Mutating a nanobody against a nucleotidyl transferase domain protein

The target is the polymerase nucleotidyl transferase domain-containing protein of Candidatus Magnetominusculus xianensis.

Target sequence, possibly a single domain: MATRSNTTSKELLLKIKELQPELKKRFSVRSIGLFGSTATGLSNEQSDVDILVELDEPTFDHYMELKFRLEEALGCDVDLVLKDTLKPRLKPIIEKEVRYG

Starting nanobody, numbered sequentially rather than by an antibody scheme: EVQLVESGGGVVQPGGSLRLSCVASRIIVYDHLMAWYRQTPGNQRDWLATIWYNGRTEYADSVKGRFTVSRDNAKNTVYLQMNSLRPEDTALYYCRDTTKNYWGQGTLVTVSS

This is the structural model for those sequences.
């Protein structure tokens, strides 16, 4: 795979790790990780970033505020998914590929 | 590109009901996080209801018990059933694909005696 895709994934994970104290405090984030083509190194720079999260308080308000904060910090569109809303069929597939920050 | 077309708005008296529809193209609503918002002049859009990927629904306190969000996979449509309407529900109502951050054009609901 292109080094560029792998480098982007590492950079995104580093930014997410740096944000985690804020995300926990403001949005009740318990865990956060990358999945999809970004996590596997198959994305390009213009692809949306797929992020899987667990929230202690999984309200839509926390979801939307978190999504906006991540897009601001990462500089790209974010497809944000709450883990407990995954369709049962998709859950094991995504959990195998997710890379947590 | 995603297109969302809302319909079903109109004029209704207080206590009445309306059913709004949001027909989507270029996405499958069942696979996206779909939400309803409304906007009054001079204000930001207010969230009303969400139907999550797994079908779980969530409502703003102001509409809980009066509004119901649902979807029909065969028609690729999201609905907002609005009951016990009040004058303060008068607004432009928007459907949103929250996953991809696309909005419809809106449909106007007016509640007046």
């Amino acid at each position: 795979m292109a080094t560029r895709s792998n480098t982007t994934s590492k950079e995104l994970l580093l930014k997410i790790k740096e944000l985690q104290p804020e995300l926990k405090k403001r949005f009740s984030v318990r865990s956060i990780g990358l999945f999809g083509s970004t996590a596997t190194g198959l994305s390009n720079e213009q692809s949306d970033v797929d992020i899987l999260v667990e929230l202690d308080e999984p309200t839509f308000d926390h979801y939307m505020e978190l999504k906006f904060r991540l897009e601001e910090a990462l500089g790209c569109d974010v497809d944000l998914v709450l883990k407990d809303t995954l369709k049962p069929r998709l859950k094991p597939i995504i959990e195998k590929e997710v890379r947590y920050g | 590109e995603v297109q969302l077309v809302e319909s079903g708005g109109g004029v209704v008296q207080p206590g009445g009901s309306l059913r709004l529809s949001c027909v989507a193209s270029r996405i499958i609503v069942y696979d996206h996080l779909m939400a309803w918002y409304r906007q009054t002049p001079g204000n930001q859009r207010d969230w009303l209801a969400t139907i999550w990927y797994n079908g779980r629904t969530e409502y703003a306190d102001s509409v809980k018990g009066r509004f119901t969000v649902s979807r029909d996979n065969a028609k690729n449509t999201v609905y907002l059933q609005m009951n016990s309407l009040r004058p303060e529900d008068t607004a432009l109502y928007y459907c949103r694909d929250t996953t991809k951050n696309y909005w419809g054009q809106g449909t106007l609901v007016t509640v007046s005696s």

All structures and binding effects described here are computed, and none is measured.

1. Does T98G impair the nanobody's binding to the target? Yes, predicted binding is impaired. Thr98, in the binder's CDR3 loop, rests against the target's Phe60 and Met64, while glycine only grazes that helix. The binder's Ala35 and Tyr37 gain contact with Phe60, but its Tyr53 leaves target Val81. Removing the side chain probably leaves a gap, and may loosen the loop. The starting design remains the current lead.

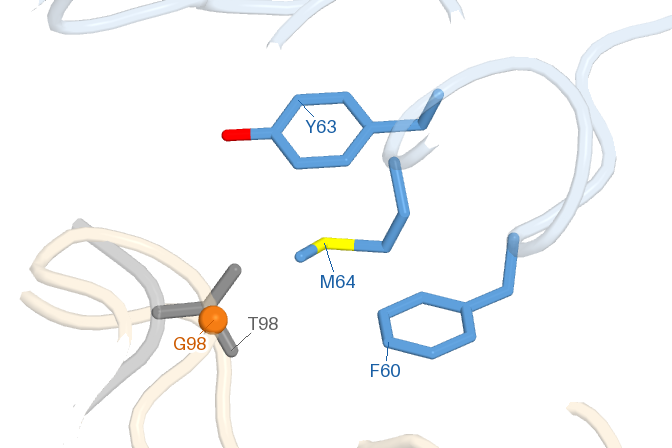
T98G beside Phe60, Tyr63 and Met64, with the old side chain in gray, the new residue in orange and target residues in blue. The close-ups each come from a single predicted structure, whose polar contacts are dashed; a bond that most other predictions lack is treated as absent in the text.

2. What is the expected effect of T50S on binding? It is expected to diminish binding. Both threonine and serine at this CDR2 position touch the target's Phe60, and the binder's Ala35 now joins in, so the contacts do not explain the loss. Threonine's extra methyl group may simply fit the ring more snugly.

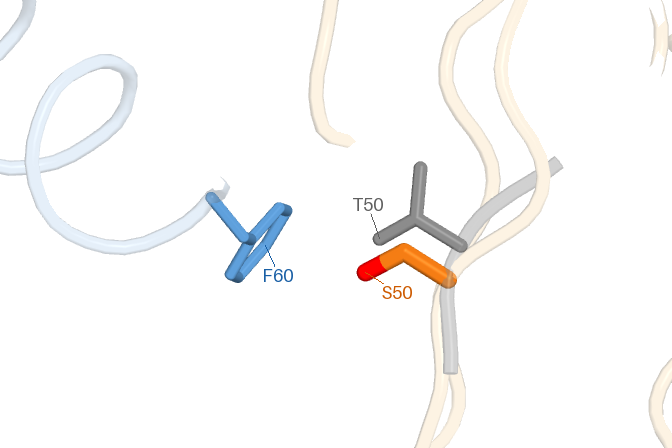
T50S beside the target's Phe60.

3. Does T50W reduce affinity for the target? Yes, computed affinity falls sharply. Where threonine meets only the target's Phe60, tryptophan also reaches Tyr63 and Met64. Its neighbors in the binder pay for that: Trp52 loses Phe60, and Glu58 loses both target Thr59 and its hydrogen bond to the Phe60 backbone. The large ring seems to crowd out a better arrangement.

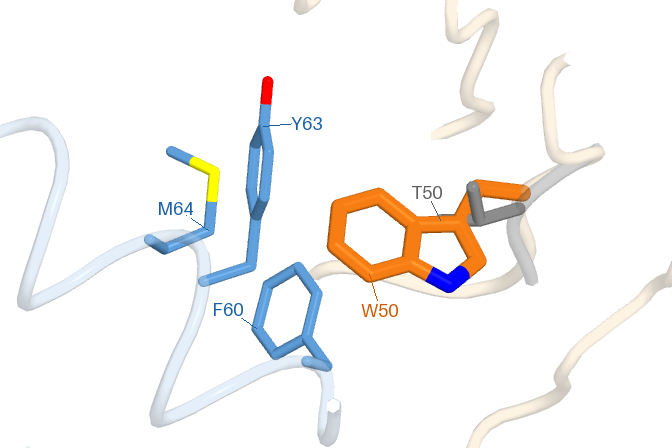
T50W with target residues Phe60, Tyr63 and Met64.

4. Does T98F impair binding? Yes, binding is predicted to weaken. Phenylalanine keeps threonine's contacts with the target's Phe60 and Met64 and adds Tyr63 and Lys67. No lost contact accounts for the result, though an aromatic ring may be too bulky to sit comfortably against this helix.

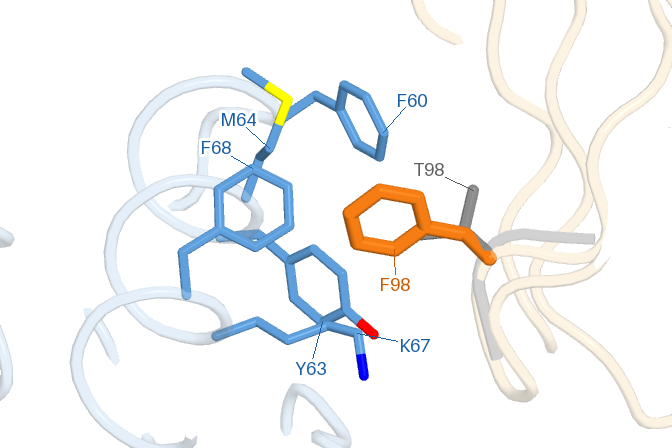
T98F with target residues Phe60, Tyr63, Met64, Lys67 and Phe68.

5. What should we expect from L33T? Binding is expected to diminish. Leu33, in CDR1, lies against the target's Phe60 and Tyr63, whereas the shorter, more polar threonine hardly reaches Phe60. The binder's Tyr53 picks up target Leu86 and Lys87, but binder Asn54 loses its hydrogen bonds to the target backbone at Asp84 and Thr85. Poorer nonpolar cover for the aromatic rings is a likely cost.

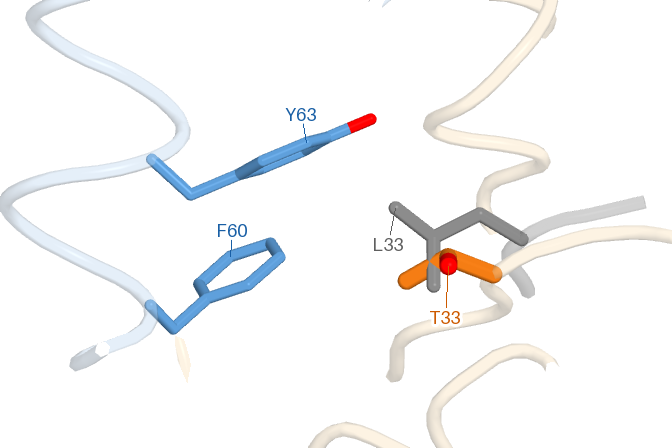
L33T beside the target's Phe60 and Tyr63.

6. Does K100L reduce affinity? Yes, predicted affinity drops steeply. Lys100, in CDR3, forms salt bridges with the target's Asp48 and Asp79. With leucine there, the nanobody cannot be placed reliably, so there are no new contacts to read. These acidic residues presumably need a positive partner, which leucine cannot supply.

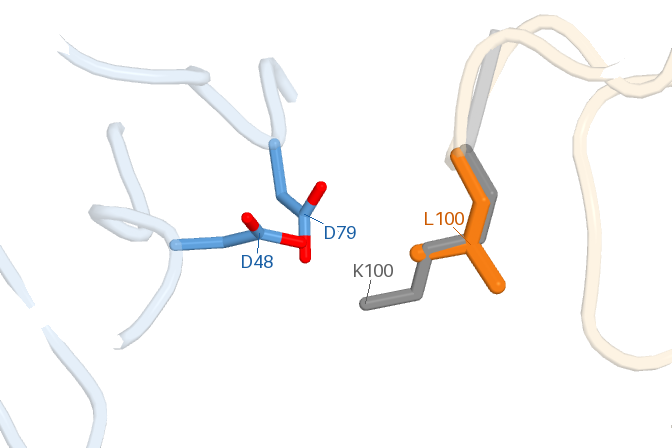
K100L laid onto the earlier design's pose, with the target's Asp48 and Asp79.

7. Does T98E impair binding? Yes, modelled binding suffers. Threonine touches both Phe60 and Met64 on the target, and glutamate keeps only Phe60. A charged carboxylate is costly to pull out of water, which probably makes it a poor match for this greasy patch.

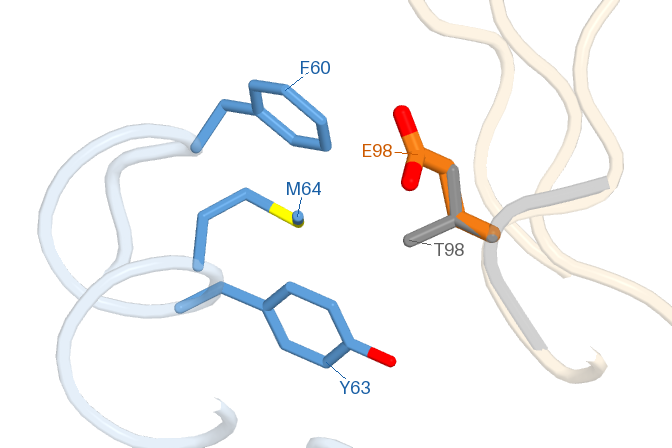
T98E with target residues Phe60, Tyr63 and Met64.

8. How is D31G expected to affect binding? It is expected to weaken it. Asp31, in CDR1, makes a salt bridge with the target's Lys87, while glycine has no lasting contact. The backbone of binder Tyr30 also loses its hydrogen bond to Lys87, and binder Tyr53 trades target Val81 for that lysine. The charge pair may help hold this loop in place.

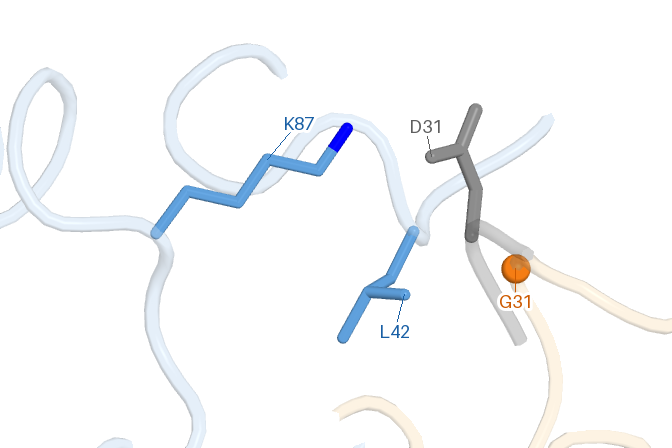
D31G with the target's Leu42 and Lys87.

9. Does E58Q reduce affinity? Yes, computed affinity decreases. Glu58, in CDR2, leans on the target's Thr59 and Phe60 and hydrogen bonds to the Phe60 backbone. Glutamine keeps the bond but loses the close packing, and binder Tyr53 leaves target Val81. A negative charge may be preferred here, since backbone NH groups near the start of a helix are good partners for a carboxylate.

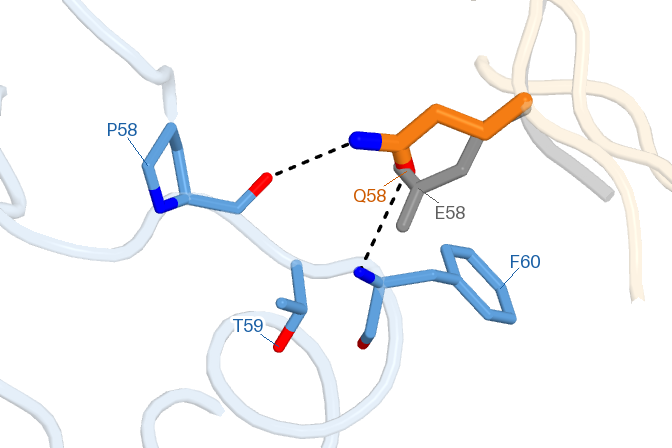
E58Q with target residues Pro58, Thr59 and Phe60.

10. Does L33F impair binding? Yes, severely, according to the prediction. Leucine fits against the target's Phe60 and Tyr63, but the phenylalanine variant yields no trustworthy complex. With threonine also losing here, the position appears to need a nonpolar side chain of about leucine's size and shape.

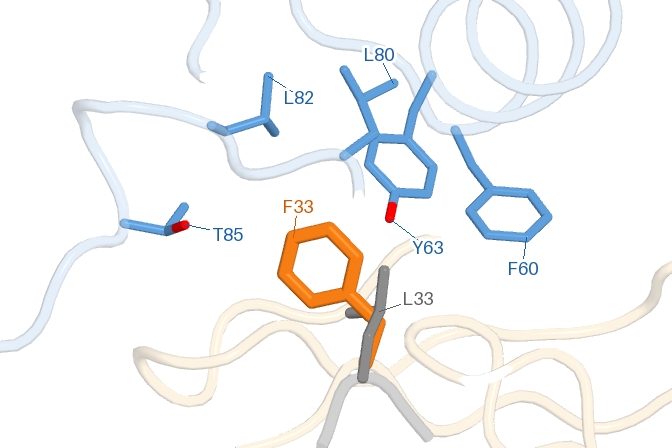
L33F with target residues Phe60, Tyr63, Leu80, Leu82 and Thr85.

11. What is the expected effect of A35L? Binding is expected to diminish greatly. Ala35, at the end of CDR1, only brushes the target's Phe60, and with leucine the binding geometry becomes uncertain. A light contact need not mean spare room: the larger side chain may take up space that Phe60 needs.

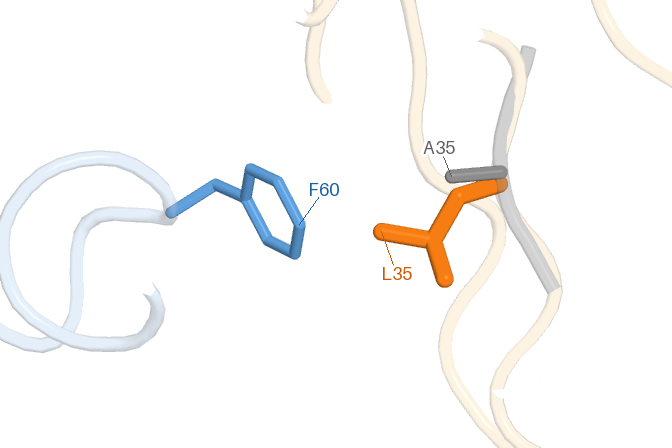
A35L beside the target's Phe60.

12. Does E58L reduce affinity? Yes, predicted affinity is far lower. No dependable bound structure emerges, but leucine's side chain cannot replace glutamate's hydrogen bond to the backbone of target Phe60. That could be why it fares worse than glutamine, which keeps the bond.

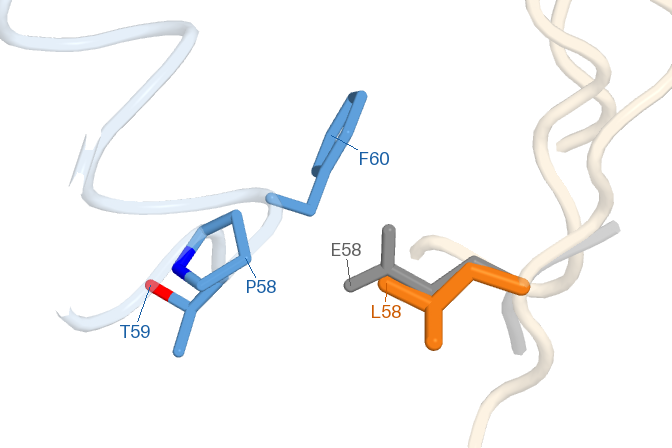
E58L with target residues Pro58, Thr59 and Phe60.

13. Does Y53T impair binding? No, it improves predicted binding. Tyr53, in CDR2, rests on the target's Val81. Threonine instead hydrogen bonds to both the backbone and the side chain of target Thr85. A short side chain with a well-placed hydroxyl seems more useful here than a ring whose contacts shift from one variant to another. The Y53T design becomes the current lead.

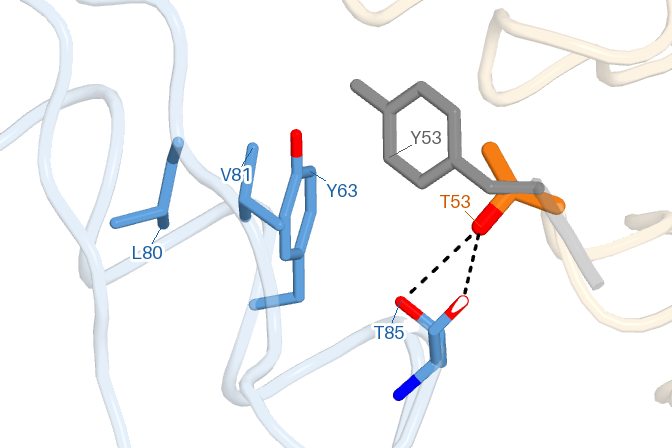
Y53T with target residues Tyr63, Leu80, Val81 and Thr85.

14. What should E58T do to binding? It is expected to weaken it greatly relative to the current lead. Glutamate contacts the target's Thr59 and Phe60, while the threonine variant finds no convincing position on the target. Threonine can form hydrogen bonds, but is probably too short to reach the Phe60 backbone, and it lacks the charge.

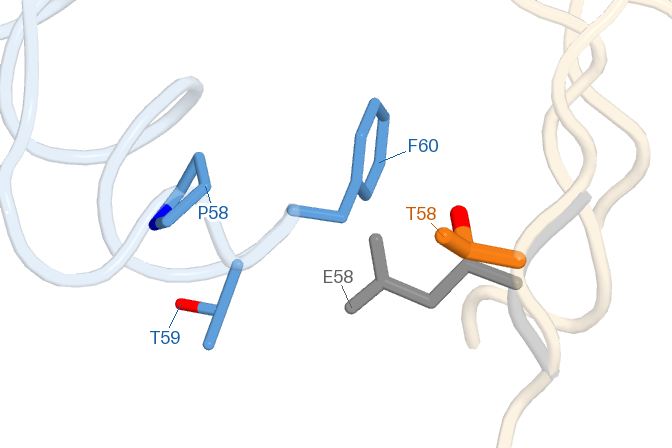
E58T with target residues Pro58, Thr59 and Phe60.

15. Does Y30I reduce affinity? No, computed affinity is about steady. This CDR1 residue hydrogen bonds to the target's Lys87 through its own backbone, and isoleucine does so just as tyrosine does. That likely explains why the swap matters little. The current lead keeps Tyr30.

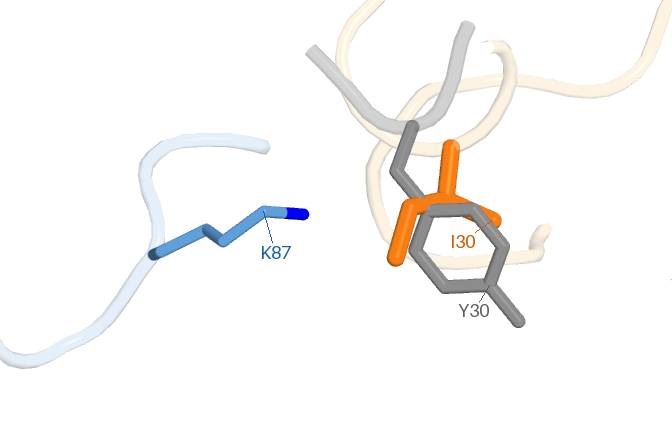
Y30I beside the target's Lys87.

16. Does T98A impair binding? No, binding is predicted to improve. In the current lead, Thr98 touches the target's Phe60, Tyr63 and Met64. Alanine gives up Tyr63, but the binder's Ala35 and Tyr37 now meet Phe60, and its Trp52 reaches target Thr59. A methyl group may let the surfaces settle closer. Glycine also brings in Ala35 and Tyr37, so alanine's advantage may lie in keeping its own hold on Phe60 and Met64. T98A joins Y53T in the current lead.

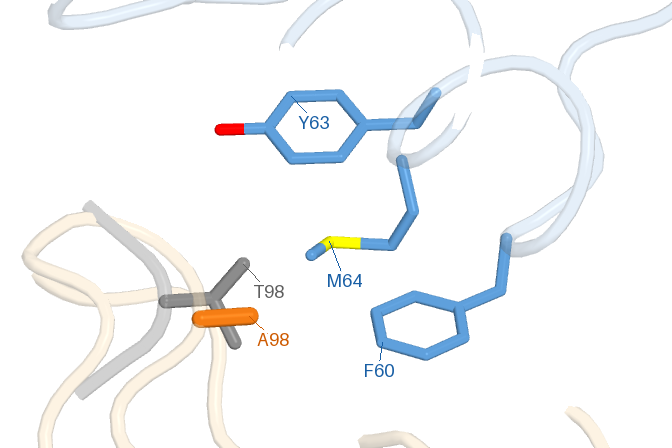
T98A with target residues Phe60, Tyr63 and Met64.

17. What is the expected effect of N54R? A large loss of binding is expected. Asn54, in CDR2, sits against the target's Thr85, and the arginine variant cannot be positioned with any certainty. Its length, or repulsion from the target's nearby Lys87, could be responsible, but there are no contacts to confirm either idea.

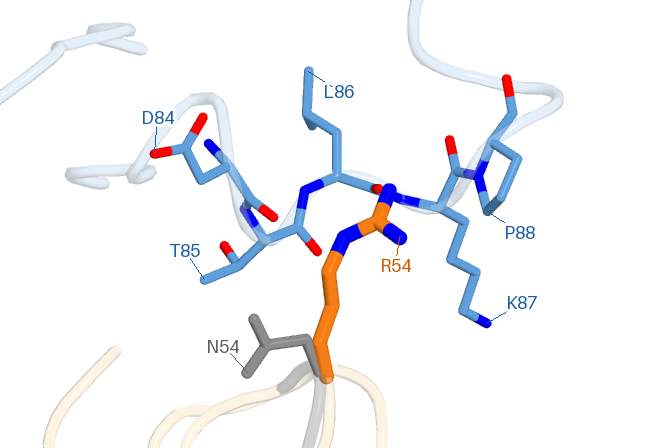
N54R laid onto the earlier design's pose, with target residues Asp84, Thr85, Leu86, Lys87 and Pro88.

18. Does K100P reduce affinity? Yes, modelled affinity decreases. Proline gives up the salt bridges to the target's Asp48 and Asp79 and only skims Lys67. Elsewhere in the binder, Trp52 loses target Thr59, Thr53 loses a hydrogen bond to target Thr85, and Thr99 loses its backbone hydrogen bond to Lys67. As with leucine, the missing charge is the likely problem, though it is unclear why proline does less harm.

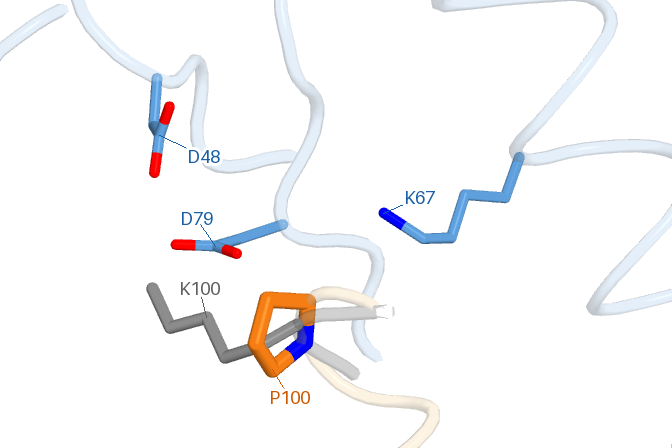
K100P with target residues Asp48, Lys67 and Asp79.

19. Does T53W impair binding? Yes, predicted binding is impaired. Tryptophan spreads across the target's Tyr63, Val81 and Thr85 but forfeits threonine's hydrogen bonds to Thr85. Together with the tyrosine result, this suggests that those bonds are worth more here than a broad aromatic surface.

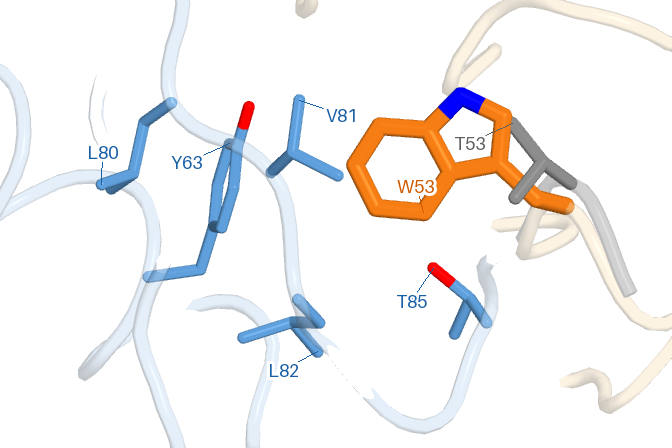
T53W with target residues Tyr63, Leu80, Val81, Leu82 and Thr85.

The best design overall carries Y53T and T98A. Its predicted binding is far better than that of the starting nanobody, and its interface is modelled with moderate confidence.

Final sequence: EVQLVESGGGVVQPGGSLRLSCVASRIIVYDHLMAWYRQTPGNQRDWLATIWTNGRTEYADSVKGRFTVSRDNAKNTVYLQMNSLRPEDTALYYCRDATKNYWGQGTLVTVSS

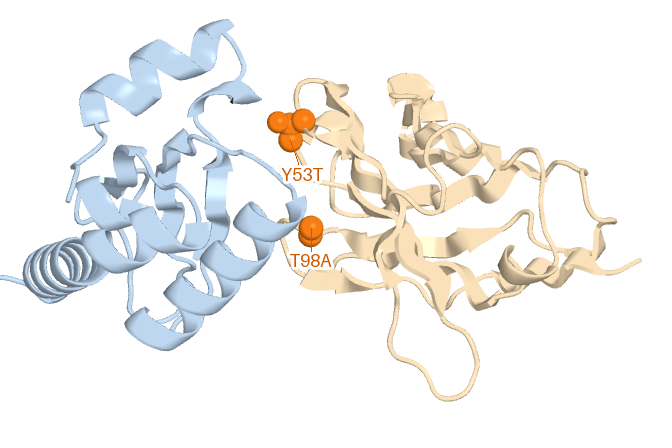
The whole final complex, with the target in pale blue, the binder in pale orange and the side chains changed by Y53T and T98A as orange spheres.

So what does this target want from a binder? The predictions favor a closely fitted, largely nonpolar cradle for its Phe60 and the adjoining Tyr63 and Met64. The binder builds this from Leu33, Ala35, Tyr37, Trp47, Thr50, Trp52 and Ala98. Among the residues tried, the preferences are leucine at 33, threonine at 50 and alanine at 35 and 98. The roles of Tyr37, Trp47 and Trp52 rest on modelled contacts alone, since no step changes them.

Around that core, the predictions favor specific polar partners: binder Asp31 for target Lys87, binder Lys100 for target Asp48 and Asp79, and binder Glu58 for the backbone of target Phe60. Beside the target's Thr85, they favor a small hydrogen-bonding threonine at binder position 53 and asparagine over arginine at 54. Binder position 30, which works through its backbone, accepts either tyrosine or isoleucine.

The predictions argue against removing those charges, adding bulk at binder positions 33, 35, 50, 53 or 98, or putting glutamate at 98. They also penalize trimming too far, as with threonine at 33, serine at 50 or glycine at 98. On this surface, they favor a side chain that fits and preserves its neighbors' contacts over one that simply touches more of the target.